# Side-chain changes in a minibinder against holo-[acyl-carrier-protein] synthase

The target was holo-[acyl-carrier-protein] synthase from *Syntrophus aciditrophicus*.

Target sequence: MVHGTGIDLVDIDRLEKILMKWDMSFLKKVFSPAEIEYCAKRAFPAIHYAARFAAKESFLKSLGMGIGMGIPLKDIEVRNDPLGRPVLNLYGKALEILEKRGITTVHVSLSHSRSQAGAVVILEGLKD

Starting binder sequence: GLSVIDEEDVSILITKQEYEGNLYVRLIVLDAESDLAARLFLKMPKNGIGLLDEFIEKVKKDPKEYISDDDSQKYIELKDN

All structures were predicted, and each effect came from comparing computed interfaces rather than from measurement.

## The target's glycine-rich loop and Glu57

The first variant carried Y19D in the binder's second strand, where Tyr19 had only grazed target Gly64 and Met65. With Y19D in place, predicted binding stayed about level, and the starting design remained the running best. Aspartate kept a faint contact with Met65, suggesting that the ring contributed little at this stage.

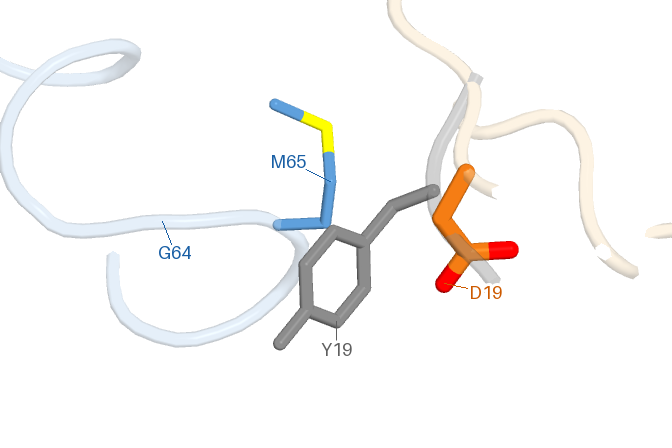
Y19D beside target Gly64 and Met65, with the old side chain in gray, the new one in orange and target residues in blue. In every panel, a dashed line is a polar contact in that particular model; some don't hold up in repeat predictions, and the text doesn't count them.

R39Q and F41H changed the fourth strand, where Arg39 had rested on target Pro72 and Phe41 on target Gly66 and Ile67. This variant showed enhanced binding in the prediction and became the running best. Gln39 lay loosely near target Lys29 and Ile71 to Leu73, His41 settled against target Met69 and Gly70, and binder Thr15 gained a hydrogen bond to target Glu57. Modest polar side chains may suit a loop with so much accessible backbone, although neither change was tested alone.

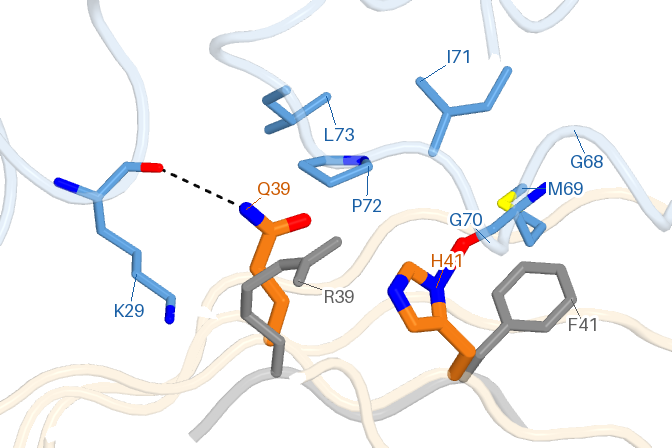
F41H and R39Q with target Lys29 and the stretch from Gly68 to Leu73.

The next variant combined Q17I, D35N and Q39F. Binder Gln17 and Gln39 had made only glancing contacts around the loop, while Asp35 had hydrogen-bonded to target Ser25 through both backbone and side chain. The computed effect on binding, judged against the running best, was a large reduction. Ile17 brushed target Lys61, Phe39 leaned on target Leu73, and Asn35 lost the backbone bond. That loss, or the replacement of two amides with hydrophobic groups, may have been responsible.

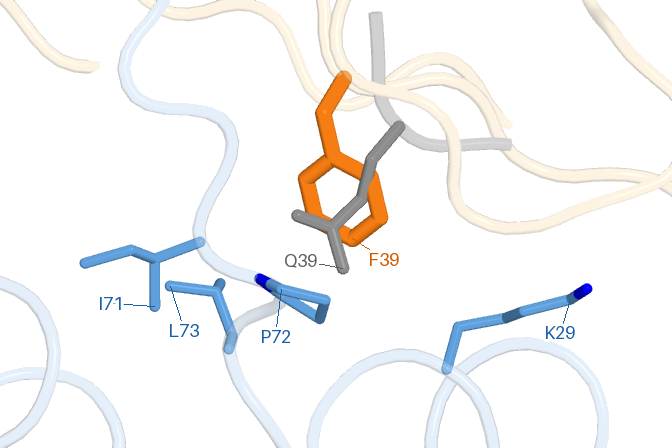
Q39F with target Lys29, Ile71, Pro72 and Leu73.

E7D, Y19K and H41K followed. The backbone of Glu7 had bonded to target Lys21, Tyr19 by now covered target Gly64 to Gly66 and bonded to the Gly64 backbone, and His41 lay on target Met69 and Gly70. With these changes in place, predicted binding fell. Asp7 kept its bond, but Lys19 retained only Met65 and Lys41 merely skimmed the loop. Flexible lysines probably fitted this surface less well than flat rings.

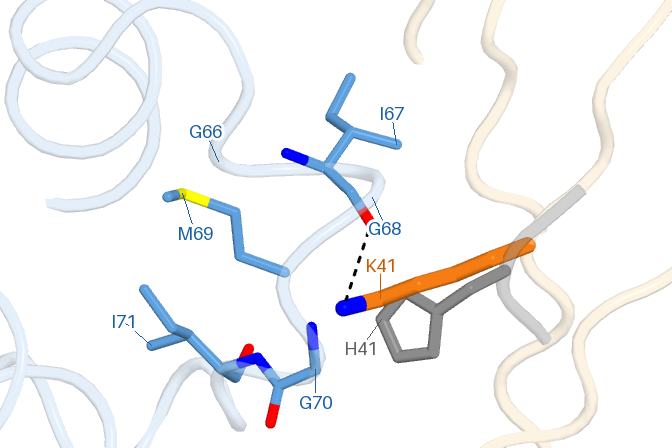
H41K along the target loop from Gly66 to Ile71.

T15H and D35H replaced a second-strand threonine bonded to target Glu57 and the aspartate bonded to target Ser25. The variant's modelled binding was greatly diminished. His15 kept the Glu57 bond and also reached target Lys61 and Ile67, while His35 kept only its backbone bond. Binder Tyr19 lost hold of target Gly64 and Gly66, so extra bulk at position 15 may have disturbed the loop.

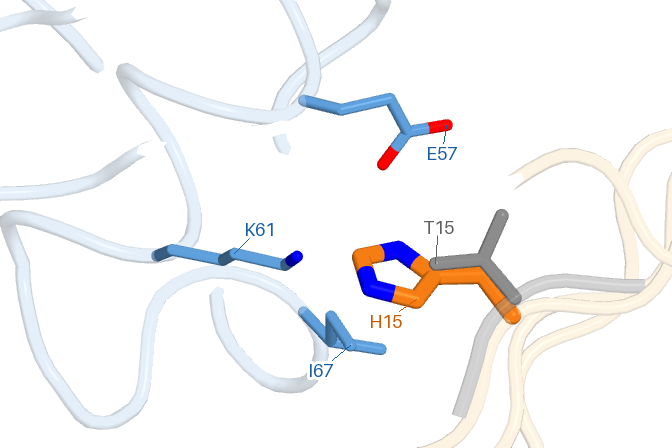
T15H with target Glu57, Lys61 and Ile67.

## The target's helices and the binder's sheet

S3D, Y19Q and L30W came together. Ser3 had lain near target Arg14, Tyr19 on the loop, and third-strand Leu30 against target Trp22, Ser25 and Phe26. Their predicted effect on binding, relative to the running best, was a reduction. Asp3 formed a salt bridge with Arg14, but Gln19 scarcely met the loop and Trp30 lost Ser25. The poorer packing apparently outweighed the new charge pair.

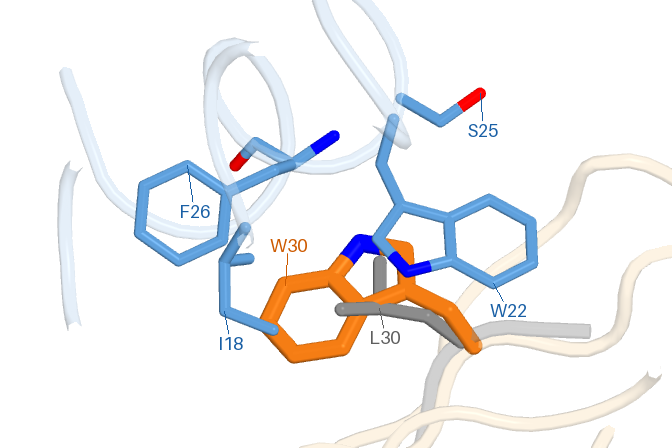
L30W with target Ile18, Trp22, Ser25 and Phe26.

D35G removed the fourth-strand side chain that had bonded to target Ser25. With glycine in place, computed binding stayed roughly level, and the change was not carried forward. The backbone bond to Ser25 survived, and binder Ala37 gained one to target Lys29. The carboxylate therefore seemed dispensable in this setting.

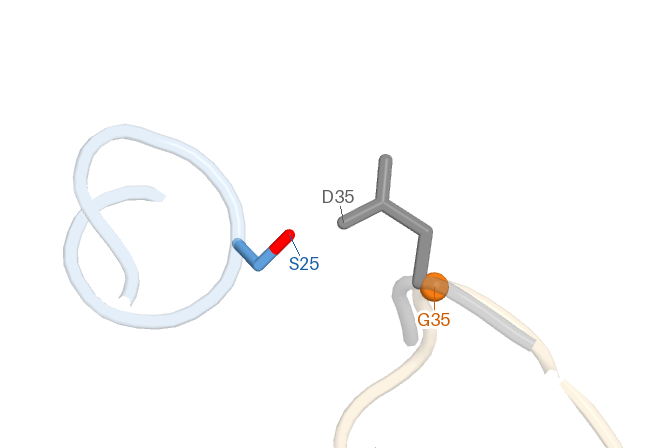
D35G beside target Ser25.

V4I, T15S and R26M spanned the first three strands. Val4 had rested on target Arg14 and Ile18, Thr15 had bonded to target Glu57, and Arg26 had paired with that glutamate while touching target Leu73. Predicted binding was enhanced, and this variant became the running best. Ile4 added a backbone bond to Arg14, Ser15 kept the Glu57 bond, and Met26 lay against target Leu60 and Leu73. Binder Leu13 also reached target Phe53. Better hydrophobic packing plausibly repaid the lost salt bridge, though no single change could be credited.

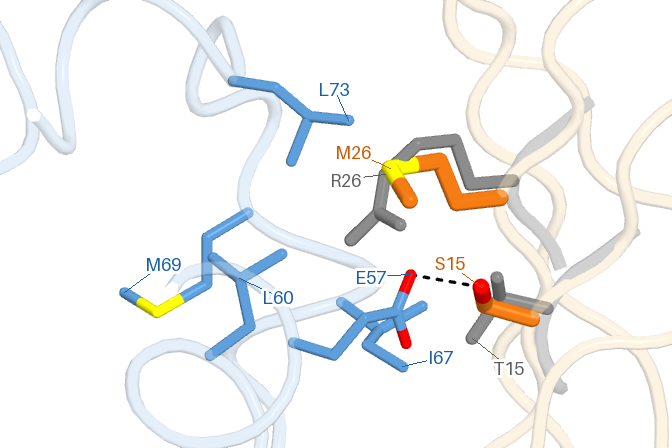
R26M and T15S with target Glu57, Leu60, Ile67, Met69 and Leu73.

I4V and Q39M altered the isoleucine on target Arg14 and Ile18 and a glutamine that now bonded to the backbone of target Ile71 and Leu73. With both in place, modelled binding fell. Val4 kept its packing but lost its backbone bond, and Met39 touched target Lys29 and Leu73 without hydrogen bonding. Methionine cannot reproduce an amide's bonds, which may explain part of the decline.

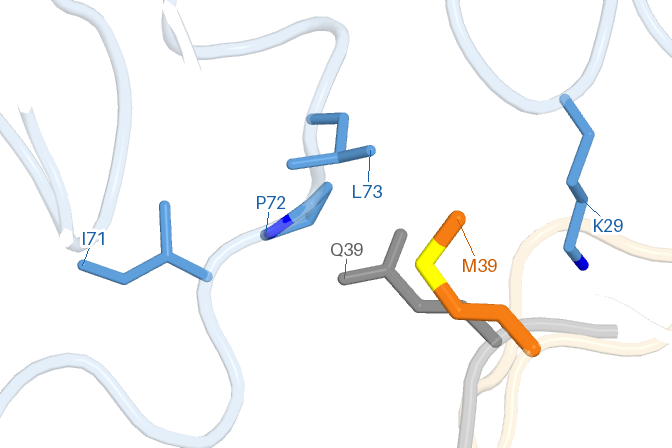
Q39M with target Lys29, Ile71, Pro72 and Leu73.

D6P, D9A and L30G were applied next. Asp6 had formed a salt bridge with target Lys21, Asp9 had grazed target Trp22, and Leu30 had covered target Trp22, Ser25 and Phe26. Against the running best, the expected effect on binding was a large reduction. Pro6 and Ala9 made no lasting contact, and Gly30 hardly reached Trp22. Losing both a charge pair and hydrophobic cover was the likely cause, and proline and glycine also tend to destabilize strands.

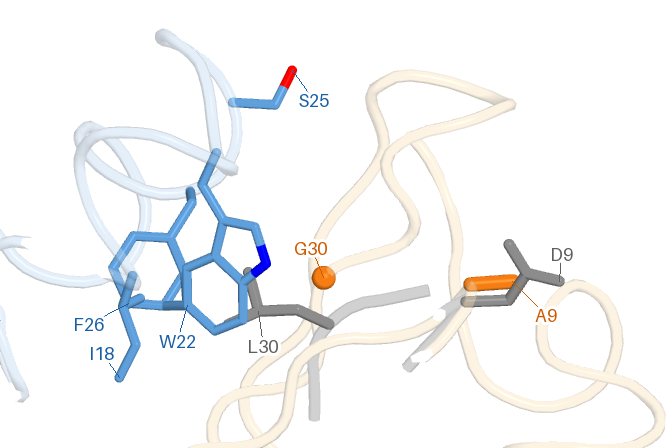
L30G and D9A with target Ile18, Trp22, Ser25 and Phe26.

I4Y, S15R and A38Y enlarged three binder residues: Ile4 on target Arg14 and Ile18, Ser15 at target Glu57, and Ala38 near target Lys29. With these in place, predicted binding fell sharply. Tyr4 lost Ile18 and its backbone bond, and Tyr38 remained peripheral. Arg15 made a salt bridge with Glu57, but binder Met26 and Ile28 parted from target Leu60 and Phe53, respectively. As with histidine, a large residue at position 15 may have disrupted neighbouring contacts.

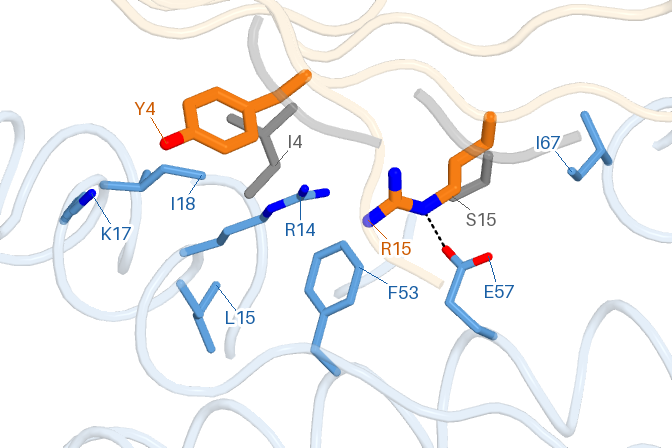
I4Y and S15R with target residues including Arg14, Ile18, Phe53 and Glu57.

S11N was paired with D35G. Ser11 had both touched and hydrogen-bonded to target Trp22, while Asp35 had held target Ser25. This variant's computed binding was greatly diminished. Asn11 kept the Trp22 contacts and added target Ile18, Gly35 kept its backbone bond, and binder Leu30 lost Ser25. Because D35G alone had been neutral, suspicion fell on the larger residue at position 11, although that earlier test used a different running best.

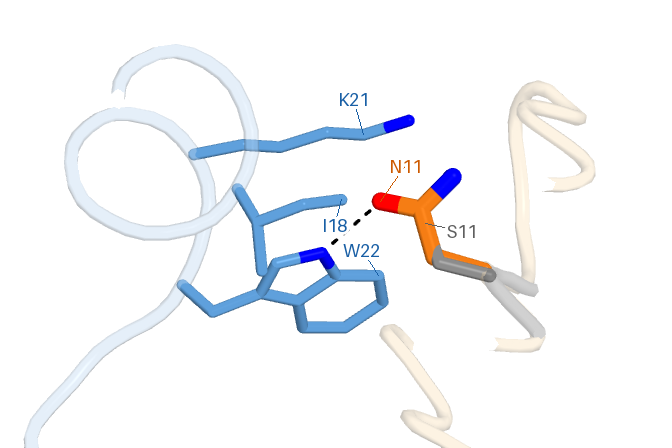
S11N with target Ile18, Lys21 and Trp22.

## The binder's C-terminal loop

Y75Q replaced a tyrosine that had lain on target Gly70 and bonded to target Lys93. Its predicted effect on binding was an improvement, making this variant the running best. Gln75 bonded to the backbone of target Gly68. Binder Gln39 and His41 gained packing against target Pro72 and Gly68, respectively, and binder Asp71 formed a salt bridge with target Lys29. The slimmer amide probably allowed the two loops to fit more closely.

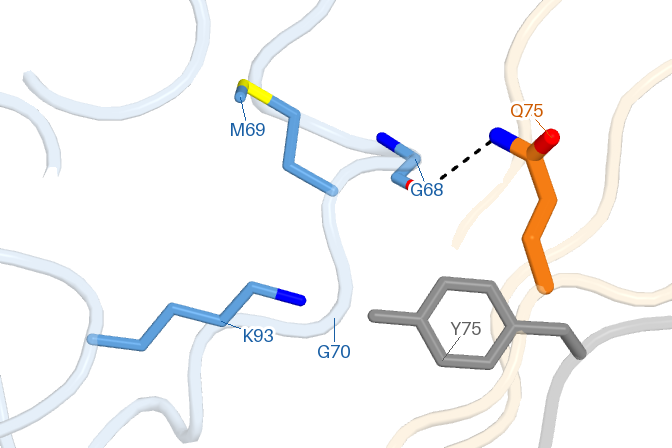
Y75Q with target Gly68, Met69, Gly70 and Lys93.

Q73N shortened a nearby side chain that had touched target Gly70 and Pro72. With it in place, modelled binding stayed about level, and Gln73 was retained. Asn73 reached only Gly70, implying that this position's contact with Pro72 mattered little.

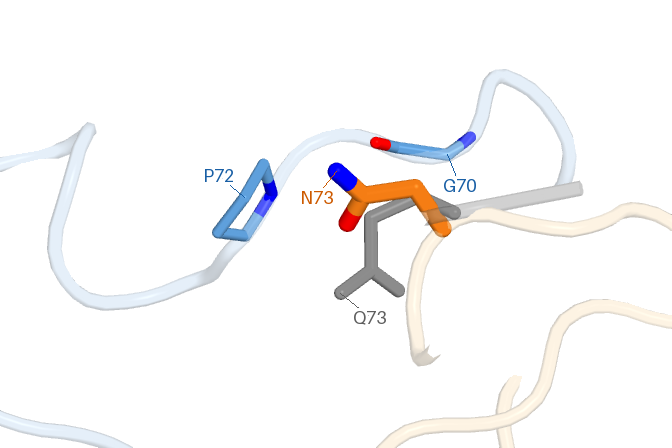
Q73N with target Gly70 and Pro72.

## The surface around target Ile18 and Trp22

S3N and L13F changed a serine that had grazed target Arg14 and a second-strand leucine seated among target Ile18, Phe26 and Phe53. The variant showed greatly diminished binding in the prediction. Asn3 remained marginal, Phe13 lost Phe53, and binder Ile28 lost Phe26. The rigid ring probably fitted this hydrophobic cluster poorly, though it was not tested separately.

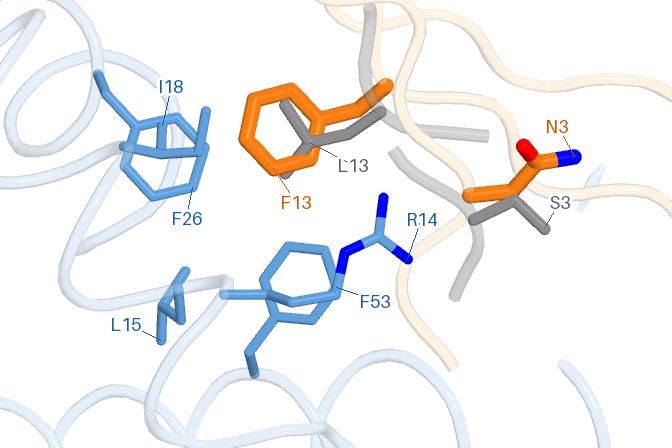
L13F and S3N with target Arg14, Leu15, Ile18, Phe26 and Phe53.

D6E, V10W and D31I involved the aspartate paired with target Lys21 and two residues at the fringe of target Trp22. Their computed effect on binding, judged against the running best, was a reduction. Glu6 kept the salt bridge and added target Ile18, while Trp10 and Ile31 stayed at the fringe. Binder Asp35 lost its backbone bond to target Ser25, but contacts at the changed positions did not explain the result.

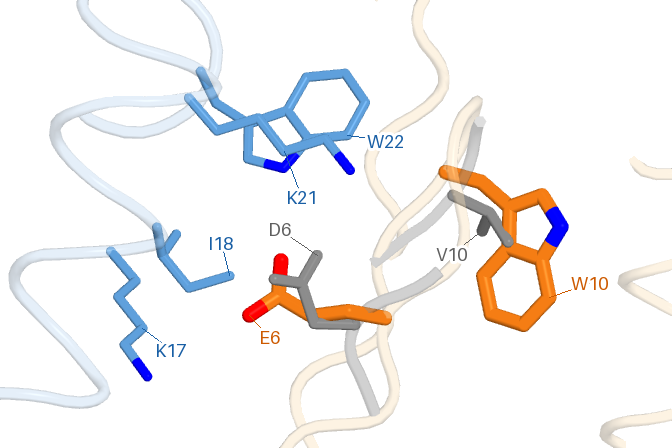
D6E and V10W with target Lys17, Ile18, Lys21 and Trp22.

A32Y enlarged a binder loop residue that had rested on target Trp22. With tyrosine in place, predicted binding fell steeply. Tyr32 still touched Trp22 but found no new partner, and binder Asp35 again lost its backbone bond to target Ser25. The ring may have displaced this part of the binder.

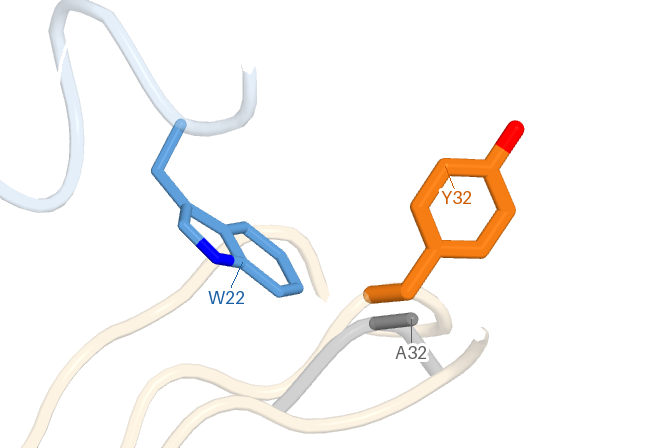
A32Y beside target Trp22.

## The interface as a whole

The best design overall was the variant that introduced Y75Q, which also carried V4I, T15S, R26M, R39Q and F41H. It was predicted to bind far better than the starting design, and its interface was modelled with confidence.

Final binder sequence: GLSIIDEEDVSILISKQEYEGNLYVMLIVLDAESDLAAQLHLKMPKNGIGLLDEFIEKVKKDPKEYISDDDSQKQIELKDN

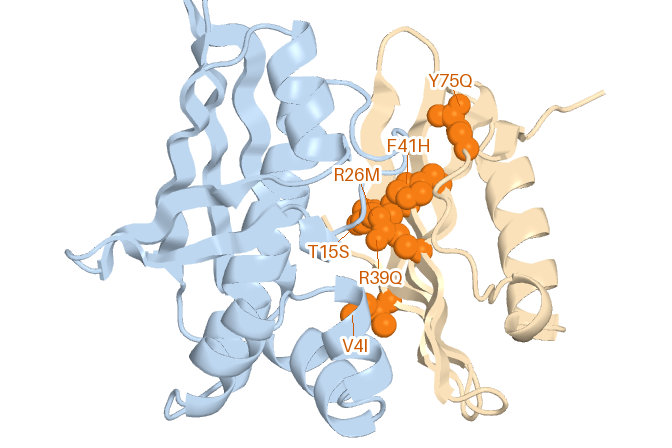
The final complex, with the target in pale blue, the binder in pale orange and side chains that differ from the start as orange spheres.

Against the target's helices, the predictions favored medium-sized, nonaromatic hydrophobic residues: binder Ile4, Leu13, Ile28 and Leu30 across target Ile18, Trp22, Phe26 and Phe53, and binder Met26 on target Leu60 and Leu73. They favored small residues at binder positions 11 and 32, beside target Trp22, and a small hydroxyl-bearing residue at position 15, facing target Glu57. Binder Asp6 and Asp71 supplied acidic partners for target Lys21 and Lys29. Along the glycine-rich loop, the preference was for polar side chains able to bond to backbone, as binder Gln39, His41 and Gln75 did.

The predictions argued against tyrosine at binder position 32. Less certainly, since the changes came in groups, they disfavored added bulk at 4, 11, 13 and 15, glycine or tryptophan at 30, proline at 6, hydrophobic residues at 39, lysines facing the loop, and loss of the backbone bond to target Ser25. A new salt bridge did not rescue predicted binding in variants that also gave up close packing at several other positions.